Target, the DALR anticodon-binding domain-containing protein from Oenococcus oeni: TGVTFVDEEACPIVSRLSAYPEMIKRAWQLREPSIVAKYLLSLARDFNSYYAHTKILVNNEKMQSRLSLVQGVCSVLKSGLNLLGVSAPNQM
Binder, the 87-residue minibinder from which the variants descend: MDEFLSQAEAALPEIAEESDDDDDAEALLGLVLRVGLYDARQNGDEEGIRKLRELARKFSPGSKKFVRRIVREIDEEFEEFRRRRRR

In silico complex, binder last:
């Protein structure tokens, strides 16, 4: 019974992660690093909400999928933060 | 872990300056903490846990309760998982 519910909870994050390459393309084309920052903030809100409703370490058939989701979020977060760090001259 | 923390330390101040909303900075810090602590706890990386806590205090000195809550949530999840696996 809970299996379908868990998949639905992950949908916002899966959708957000899928949009990452296009977001990067748009940020590059527009030369607007704030697009990356806003994307990461949206991802953060999605994941924080997901974590509040979901136990990832439950020994069931979906645990590995949930761990993979966390790894995907981590990868996108690292990539986005790196881009902001590379493009971040001091704005005094 | 070290690369992740270095990247977060470089980018977090910039994002905080771009946002006028304290909730935005806290949301991103929360993501960094949760993902980082999850990884560190899974790998037994106690130094990574310490560094994550230091990072959080650097960027949000008034967020001790916030940081403690996130750390407790993740520790409790891992503790419960270990208890069930031991049976």
């Amino acid at each position: 019974t809970g299996v379908t519910f868990v998949d639905e909870e992950a949908c916002p994050i899966v959708s957000r992660l899928s949009a990452y390459p296009e977001m990067i393309k748009r940020a590059w084309q527009l030369r607007e690093p704030s697009i990356v920052a806003k994307y990461l903030l949206s991802l953060a809100r999605d994941f924080n909400s997901y974590y509040a409703h979901t136990k990832i370490l439950v020994n069931n058939e979906k645990m590995q999928s949930r761990l993979s989701l966390v790894q995907g979020v981590c990868s996108v977060l690292k990539s986005g933060l790196n881009l902001l760090g590379v493009s971040a001259p001091n704005q005094m | 872990m070290d690369e992740f923390l270095s990247q977060a330390e470089a980018a977090l101040p910039e994002i905080a300056e771009e946002s006028d909303d304290d909730d935005d900075a806290e949301a991103l810090l929360g993501l960094v903490l949760r993902v980082g602590l999850y990884d560190a706890r899974q790998n037994g990386d106690e130094e990574g846990i310490r560094k994550l806590r230091e990072l959080a205090r650097k960027f949000s000195p008034g967020s001790k309760k916030f940081v403690r809550r996130i750390v407790r949530e993740i520790d409790e999840e891992f503790e419960e998982f270990r208890r069930r696996r031991r049976r």

DALR domains are best known from certain aminoacyl-tRNA synthetases, where they help recognise the anticodon region of tRNA. The surface addressed here is mostly helical and largely greasy. Target residues Leu40, Leu41, Leu43, Ala44, Phe47, Leu67, Val70, Val73, Cys74, Leu77, Leu81 and Leu84 supply most of the nonpolar area, and the loop residues Ile56 and Leu57 extend it at one end. Polar and charged groups are set around this area: Lys38, Arg45, Asn48, Tyr51, Lys55, Lys78 and Asn82.

The starting binder meets this surface with three of its helices. From helix 1, Phe4 lies against target Leu77 and Lys78, Gln7 against Asn82, Ala11 against Leu81 and Leu84, and Ile15 against Leu41 and Leu84. Helix 2 runs through the centre: Asp24 forms a salt bridge with target Arg45, Leu31 sits among Leu43, Ala44, Phe47 and Leu77, Arg34 hydrogen-bonds to Asn48, and Tyr38 reaches Ile56, Leu57, Leu67 and Val70. On helix 4, binder Glu77 hydrogen-bonds to Tyr51 and to the backbone of Ile56 and Leu57, Glu80 pairs with Lys55, and Phe78 and Phe81 cover Leu57. All structures and outcomes described here are computed by a prediction model, and no experiment has tested them. Each variant is compared with the running best, which at first is the starting binder.

Computed for Asp24Lys+Leu28Asp+Phe78His: much weaker binding to the target. The running best stays as it is. Before the swaps, Asp24 pairs with target Arg45 and touches Leu41, Leu28 lies against Leu40, and Phe78 covers Leu57. The variant's complex is not predicted with confidence, so no new contacts can be read for any of the three. One likely contribution is charge, since Lys24 would bring a positive group towards the positive Arg45, but the three swaps cannot be separated.

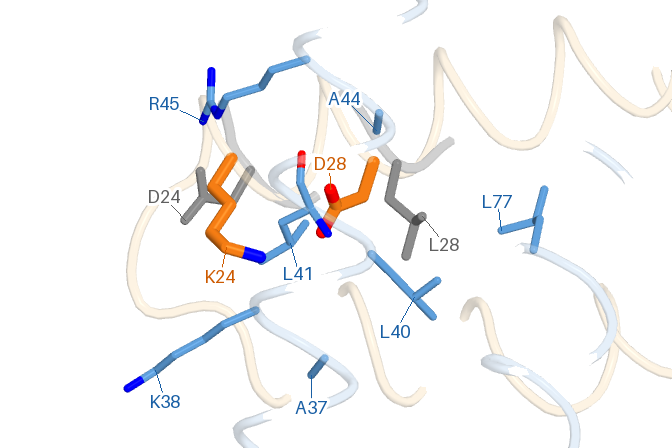
Close-up of Asp24Lys and Leu28Asp, with the old side chains in gray, the new ones in orange and target residues, including Leu40, Leu41 and Arg45, in blue. These views use one predicted model apiece and draw its polar contacts as dashes; the description keeps to bonds found in a majority of the models.

Should the binder carry Ala8Glu, its affinity for the target is predicted to fall. The running best is kept. Ala8, on helix 1, makes only marginal contact with target Leu81, and Glu8 makes no lasting contact of its own. Elsewhere, Leu28 gains Leu41, while Ile15 loses Leu41 and Glu77 loses its hydrogen bond to the backbone of Leu57. A plausible reason is that a larger, charged side chain is poorly suited to a place beside a leucine.

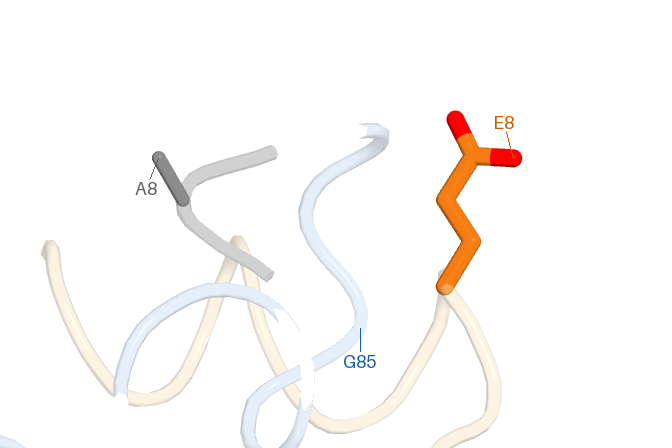
Close-up of Ala8Glu on helix 1, with target Gly85 drawn.

For the Leu31Met+Val35Trp+Phe81Leu variant, binding to the target probably deteriorates by a wide margin, as modelled. None of the three swaps is carried forward. In the running best, Leu31 sits among target Leu43, Ala44, Phe47 and Leu77, Val35 touches Cys74, and Phe81 rests on Leu57 and Met63. The model does not settle on a trustworthy arrangement for the variant, so the new side chains cannot be assigned contacts. Tryptophan is far bulkier than valine and may not fit at position 35, though the result belongs to the trio and not to any one member.

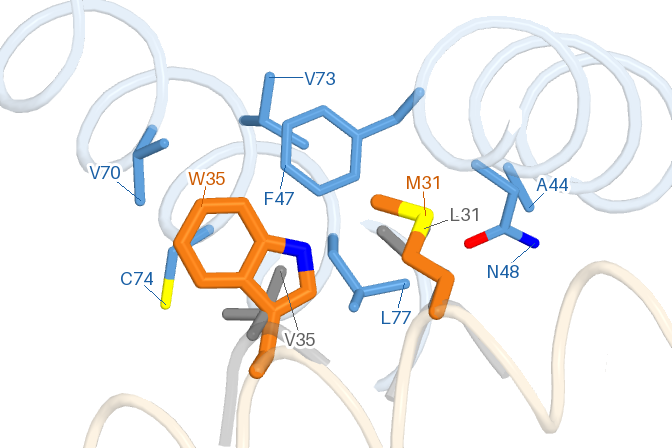
Close-up of Leu31Met and Val35Trp on helix 2, with target residues including Ala44, Phe47, Cys74 and Leu77 drawn.

The binder bearing Val32Met is predicted to underperform the running best, which therefore remains in place. Val32, on helix 2, only grazes target Leu77, whereas Met32 settles firmly against it. At the same time Leu28 loses its contact with Leu40. The local gain runs against the predicted outcome, and the contacts do not clearly explain why the longer side chain is worse.

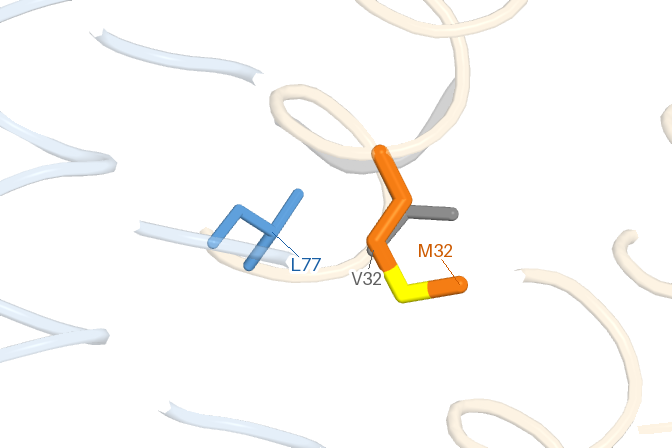
Close-up of Val32Met, with target Leu77 drawn.

Comment attached to Glu14Ala+Asp23Glu+Glu54Arg: by prediction, the trio seems not to matter for binding. The running best is unchanged. Glu14, on helix 1, has a slight contact with target Leu84 that Ala14 gives up. Residues 23 and 54, on helices 2 and 3, have no lasting contact with the target before or after. Leu28 picks up Leu41. The likely reason for the flat result is that these side chains do little at the interface to begin with.

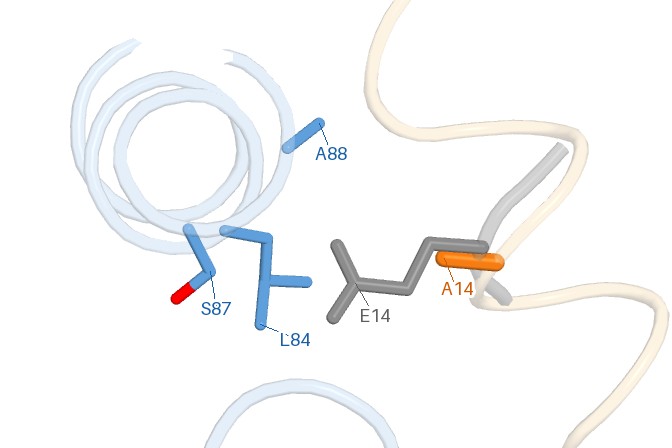
Close-up of Glu14Ala on helix 1, with target Leu84, Ser87 and Ala88 drawn.

Computed for Asp23Pro: weaker binding to the target. The running best is retained. Residue 23 belongs to helix 2 and makes no lasting contact with the target as either aspartate or proline, and no other contact is recorded as changing. The interface therefore offers no explanation. Proline fits poorly into many helical positions, so a disturbance of the binder's own helix is a reasonable suspicion.

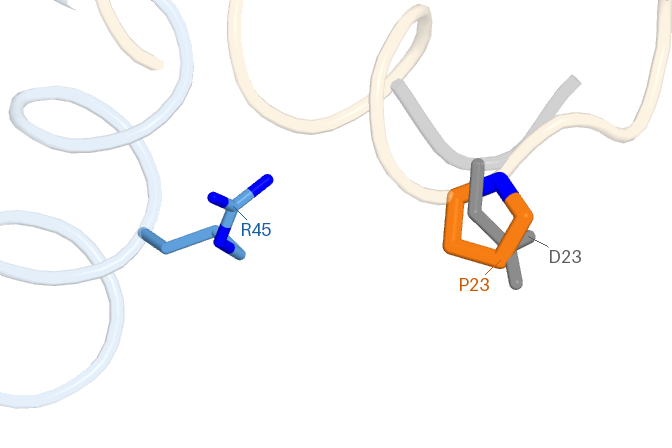
Close-up of Asp23Pro on helix 2, with target Arg45 drawn.

Should the binder carry Gln7Asn+Ser19Thr+Asp39Glu, its affinity for the target is predicted to rise. All three swaps are carried forward, and this variant becomes the running best. On helix 1, Gln7 touches only target Asn82, while Asn7 touches both Leu81 and Asn82. In the loop before helix 2, Ser19 has no lasting contact, but Thr19 reaches Leu41. On helix 2, Asp39 is likewise idle, whereas Glu39 touches Cys74 and forms a salt bridge with Lys78. Around them, Glu18 gains Lys38, Ala27 gains Ala44, and Leu28 exchanges Leu40 for Leu41; Asp24 loses its contact with Leu41. The longer acidic side chain at position 39 probably helps by meeting a lysine, but the three swaps arrive together and the credit cannot be divided.

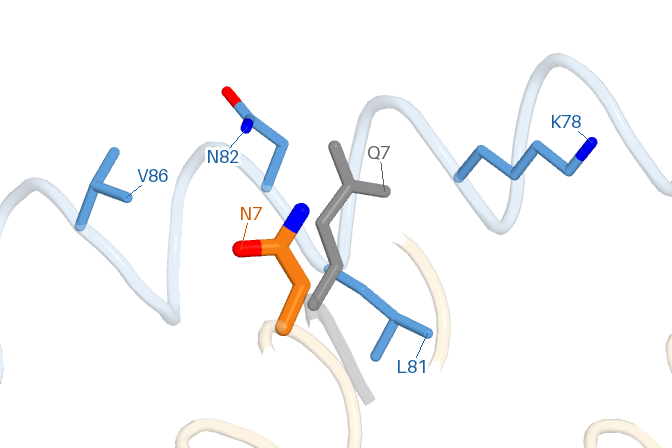
Close-up of Gln7Asn on helix 1, with target Lys78, Leu81, Asn82 and Val86 drawn.

For the Leu31Phe variant, binding to the target probably improves, according to the model. Phe31 is carried forward in a new running best. Leu31 already sits in the middle of helix 2 among target Leu43, Ala44, Phe47 and Leu77. Phe31 keeps all four contacts and adds Val73, while nearby Ala27 loses Ala44. The larger aromatic side chain likely covers more of this greasy patch.

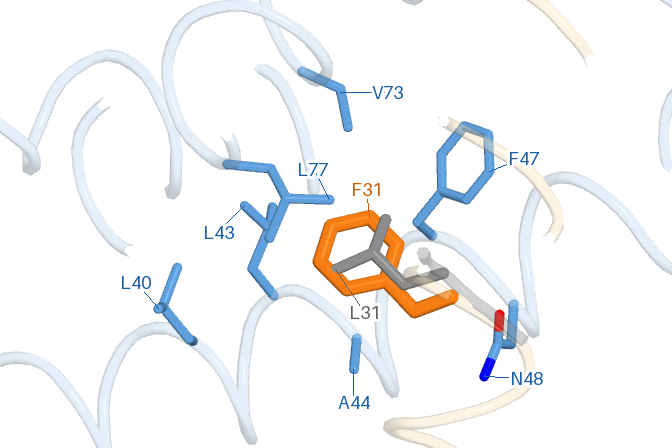
Close-up of Leu31Phe, with target residues including Leu43, Ala44, Phe47, Val73 and Leu77 drawn.

The binder bearing Ala27Asp is predicted to perform like the running best, and the swap is not carried forward. Residue 27, on helix 2, hydrogen-bonds to target Asn48 through its backbone, and it does so as alanine and as aspartate. Glu18 also gains a contact with Ala37. The outcome is probably level because the main interaction here does not depend on the side chain.

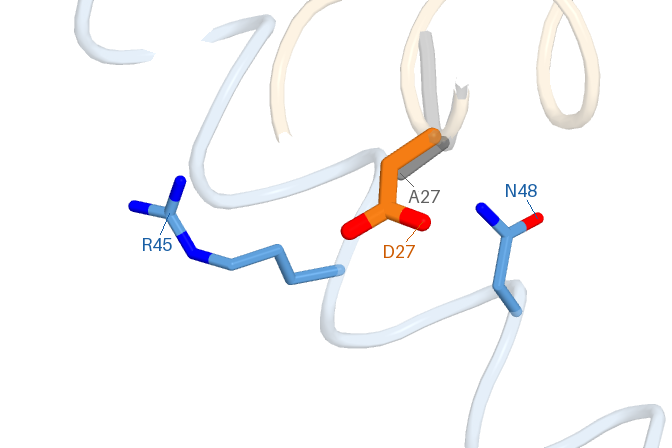
Close-up of Ala27Asp, with target Arg45 and Asn48 drawn.

Comment attached to Asp24Trp: by prediction, it seems to hurt binding. The running best keeps its aspartate. Asp24 forms a salt bridge with target Arg45, and Trp24 finds no lasting contact to replace it. Ile15 and Leu28 both lose their hold on Leu41. The simplest inference is that tryptophan, being uncharged, cannot answer the arginine's positive charge.

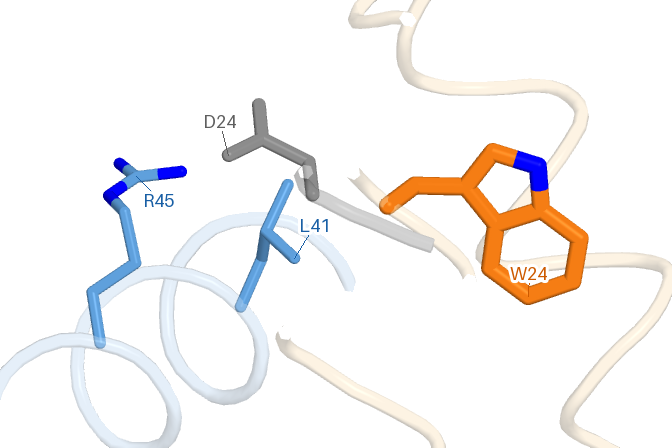
Close-up of Asp24Trp on helix 2, with target Leu41 and Arg45 drawn.

Computed for Tyr38Phe: tighter binding to the target. The swap is carried forward, giving a new running best. Tyr38, towards the far end of helix 2, contacts target Ile56, Leu57, Leu67 and Val70. Phe38 holds these four and adds Tyr51, and Val35 gains Phe47. Tyrosine and phenylalanine differ only by a hydroxyl, for which no hydrogen bond to the target is seen, so the likely benefit is a less polar side chain in largely nonpolar surroundings.

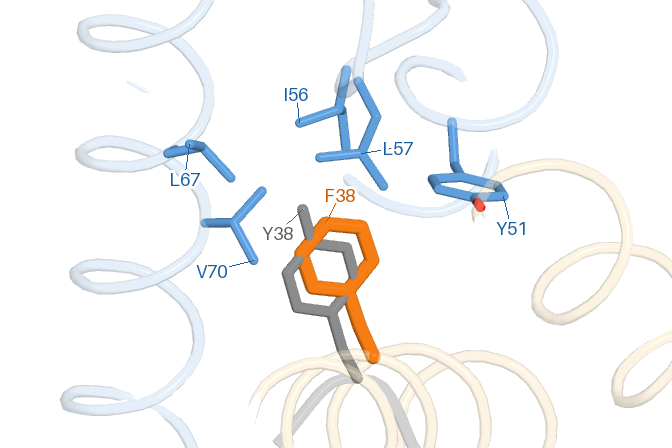
Close-up of Tyr38Phe, with target Tyr51, Ile56, Leu57, Leu67 and Val70 drawn.

Should the binder carry Phe31Leu+Arg34Lys+Glu77Phe, its affinity for the target is predicted to fall sharply. The running best keeps its original three residues. Leu31 retains every contact of Phe31: Leu43, Ala44, Phe47, Val73 and Leu77. Lys34 still hydrogen-bonds to Asn48 and touches Tyr51, but loses Phe47. The change is greatest on helix 4, where Glu77 hydrogen-bonds to Tyr51 and to the backbone of Ile56 and Leu57, while Phe77 only lies against Leu57. Elsewhere, Glu3 gains a hydrogen bond to Asn82, Leu28 gains Ala44 and Glu80 gains Leu57; Ala11 loses Leu81, Val35 loses Phe47 and Phe38 loses Tyr51. Phenylalanine's side chain cannot form such hydrogen bonds, which probably contributes, but this variant does not isolate that swap.

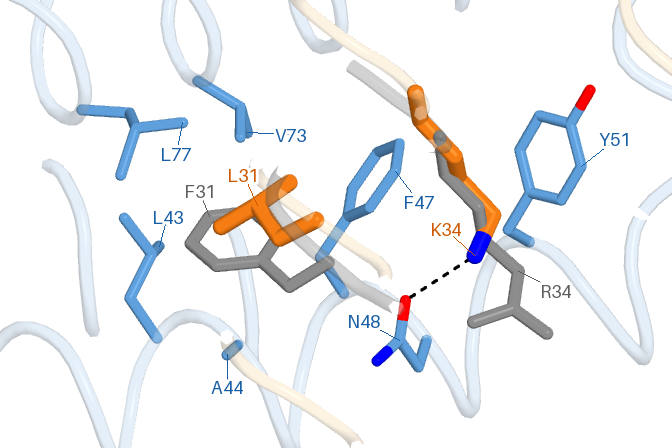
Close-up of Phe31Leu and Arg34Lys, with target residues including Phe47, Asn48, Tyr51 and Val73 drawn.

For the Arg69Pro variant, binding to the target probably deteriorates, and the predicted loss is large. Arg69 stays in the running best. This helix 4 residue has no lasting contact with the target in either form. Changes appear at a distance: Ala11 loses Leu81, Val35 loses Phe47 and Phe38 loses Tyr51, while Glu39 gains a further contact with Lys78. Since proline is a poor helix residue, the likely harm is to the binder's own fold and not to any direct contact.

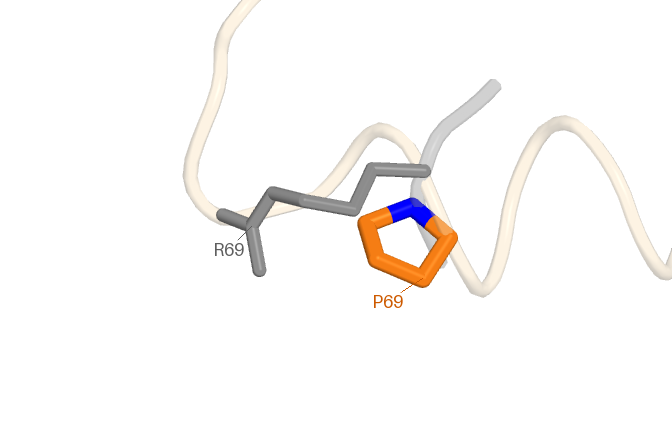
Close-up of Arg69Pro on helix 4, where no target residue is close enough to be drawn.

The binder bearing Phe31Leu is predicted to underperform the running best, so Phe31 remains. Here the swap is tested alone. Leu31 keeps target Leu43, Ala44, Phe47 and Leu77 but loses Val73. Ala11 also loses Leu81, Val32 loses Leu77 and Val35 loses Phe47. The smaller, non-aromatic side chain probably covers less of the patch, in line with the earlier comparison at this position.

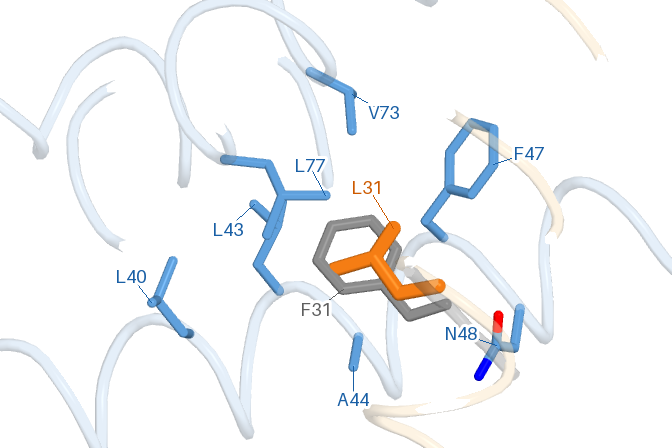
Close-up of Phe31Leu on its own, with target residues including Leu43, Phe47, Val73 and Leu77 drawn.

Comment attached to Phe4Leu: by prediction, it seems to hurt binding. The running best keeps Phe4. Near the start of helix 1, Phe4 lies against target Leu77, Lys78 and Leu81, and Leu4 loses the last of these. There are gains nearby: Glu3 touches Lys78, the side chain of Asn7 hydrogen-bonds to the backbone of Lys78, and Glu77 touches Lys55. They do not offset the predicted loss, which may reflect the smaller surface that leucine offers.

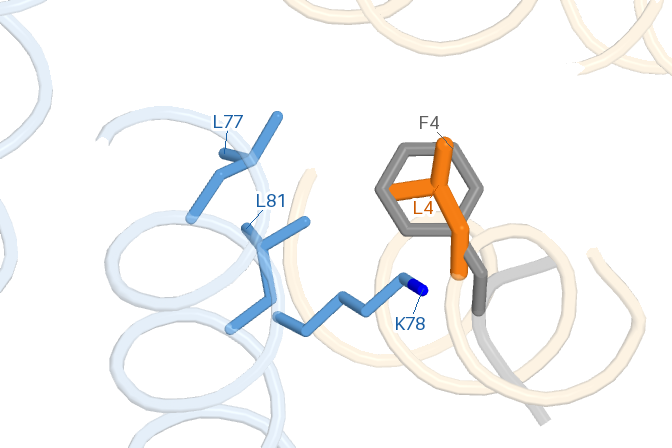
Close-up of Phe4Leu on helix 1, with target Leu77, Lys78 and Leu81 drawn.

Computed for Phe4Tyr+Ala27Asp+Ser60Glu: essentially unaltered binding to the target. None of the three is carried forward. Tyr4 makes the same contacts as Phe4, with target Leu77, Lys78 and Leu81. Asp27 keeps the backbone hydrogen bond to Asn48, and residue 60, in a loop, has no lasting contact as serine or glutamate. Retaining an aromatic ring at position 4 probably helps to keep the outcome level.

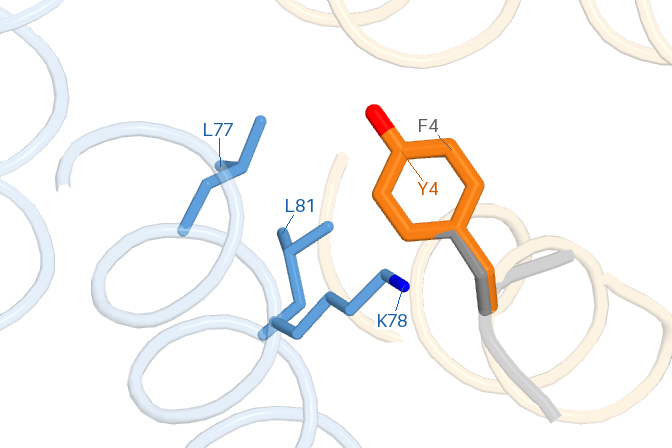
Close-up of Phe4Tyr, with target Leu77, Lys78 and Leu81 drawn.

Should the binder carry Phe38Gln, its affinity for the target is predicted to fall by a large margin. The running best keeps Phe38. The phenylalanine contacts Tyr51, Ile56, Leu57, Leu67 and Val70 of the target; Gln38 has only faint contact with Tyr51 and Val70. Val32 loses Leu77 and Val35 loses Phe47 as well. A polar, non-aromatic side chain is probably a poor partner for this mostly greasy group.

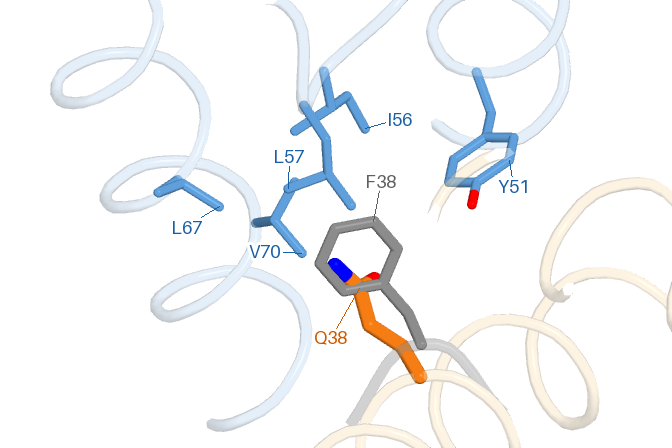
Close-up of Phe38Gln, with target Tyr51, Ile56, Leu57, Leu67 and Val70 drawn.

For the Glu77Tyr variant, binding to the target probably deteriorates, again with a large predicted loss. Glu77 is retained. Tyr77 is far from idle: its side chain hydrogen-bonds to the backbone of target Thr54, Ile56 and Leu57, and it lies against Lys55, Ile56 and Leu57. What it lacks is the glutamate's hydrogen bond to Tyr51. Arg34 also loses Phe47, and Phe38 loses Tyr51. The bulkier, uncharged side chain may suit this spot less well, but the contacts only partly account for so large a drop.

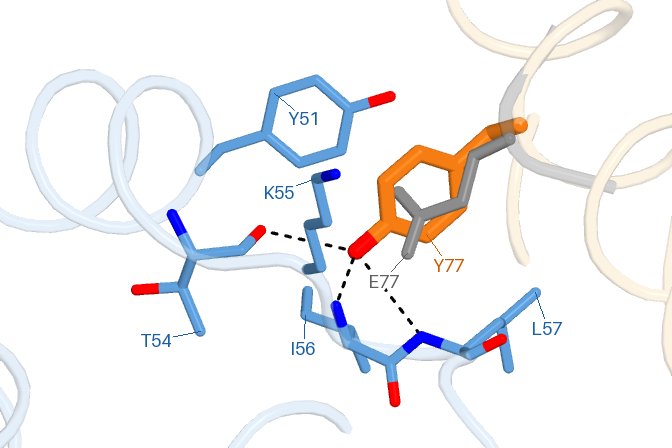
Close-up of Glu77Tyr on helix 4, with target Tyr51, Thr54, Lys55, Ile56 and Leu57 drawn.

The binder bearing Asp24Pro is predicted to underperform the running best, and Asp24 is kept. Pro24 touches target Leu41 but gives up the salt bridge with Arg45. The backbone of Phe31 gains a hydrogen bond to Asn48, while Ala11 loses Leu81, Ile15 loses Leu41 and Val32 loses Leu77. As with tryptophan at this position, the missing negative charge opposite Arg45 is a likely part of the cause.

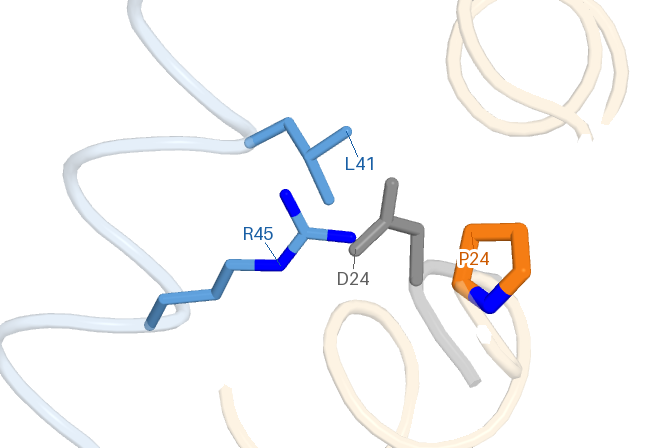
Close-up of Asp24Pro, with target Leu41 and Arg45 drawn.

The overall best is the variant that took up Tyr38Phe. It differs from the starting binder by Gln7Asn, Ser19Thr, Leu31Phe, Tyr38Phe and Asp39Glu, and is predicted to bind far better than that start.

Final binder: MDEFLSNAEAALPEIAEETDDDDDAEALLGFVLRVGLFEARQNGDEEGIRKLRELARKFSPGSKKFVRRIVREIDEEFEEFRRRRRR

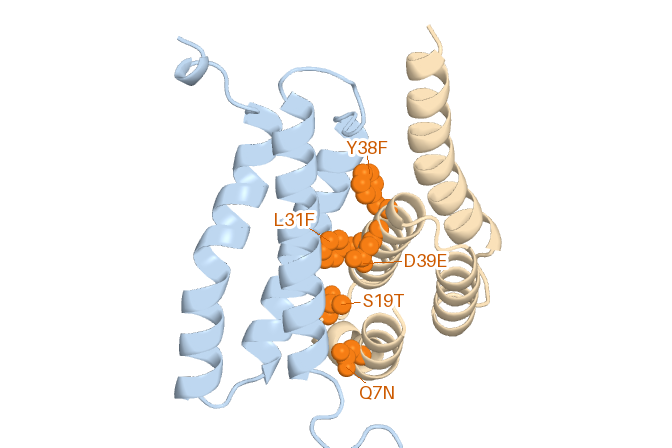
The whole final complex, with the target in pale blue, the binder in pale orange and the side chains that differ from the starting binder as orange spheres.

Taken together, the predictions favor a binder whose second helix sets large, nonpolar aromatic side chains against the greasy centre of this target. Position 38 shows this most clearly: phenylalanine is preferred to tyrosine, and glutamine is far worse than phenylalanine, among Tyr51, Ile56, Leu57, Leu67 and Val70. At position 31, phenylalanine is favored over leucine in both directions of the swap, against Leu43, Ala44, Phe47, Val73 and Leu77. At position 4 on helix 1, phenylalanine is favored over leucine beside Leu77, Lys78 and Leu81; tyrosine appears tolerated, though it was tried only alongside two other swaps.

Acidic side chains matter where the target offers a suitable partner. Aspartate at position 24 is favored opposite Arg45, with tryptophan and proline both predicted to be worse. Glutamate at position 77 is favored beside Tyr51 and the backbone of Ile56 and Leu57; tyrosine there is far worse, even though it forms hydrogen bonds of its own. Glutamate at position 39, facing Lys78, belongs to a favorable trio with Asn7 and Thr19, so its separate value remains open.

Other positions call for restraint. Small alanine is favored over glutamate at position 8, and valine over methionine at position 32, even though methionine makes the firmer contact. Position 27 tolerates aspartate, because its backbone makes the key hydrogen bond. Proline is best avoided at positions 23 and 69, which do not touch the target but probably support the helices that do. The combinations that included Leu28Asp or Val35Trp fared far worse, which advises caution at those positions without showing that either swap is harmful alone. A new contact is not enough by itself: several variants gain one and are still predicted to bind less well.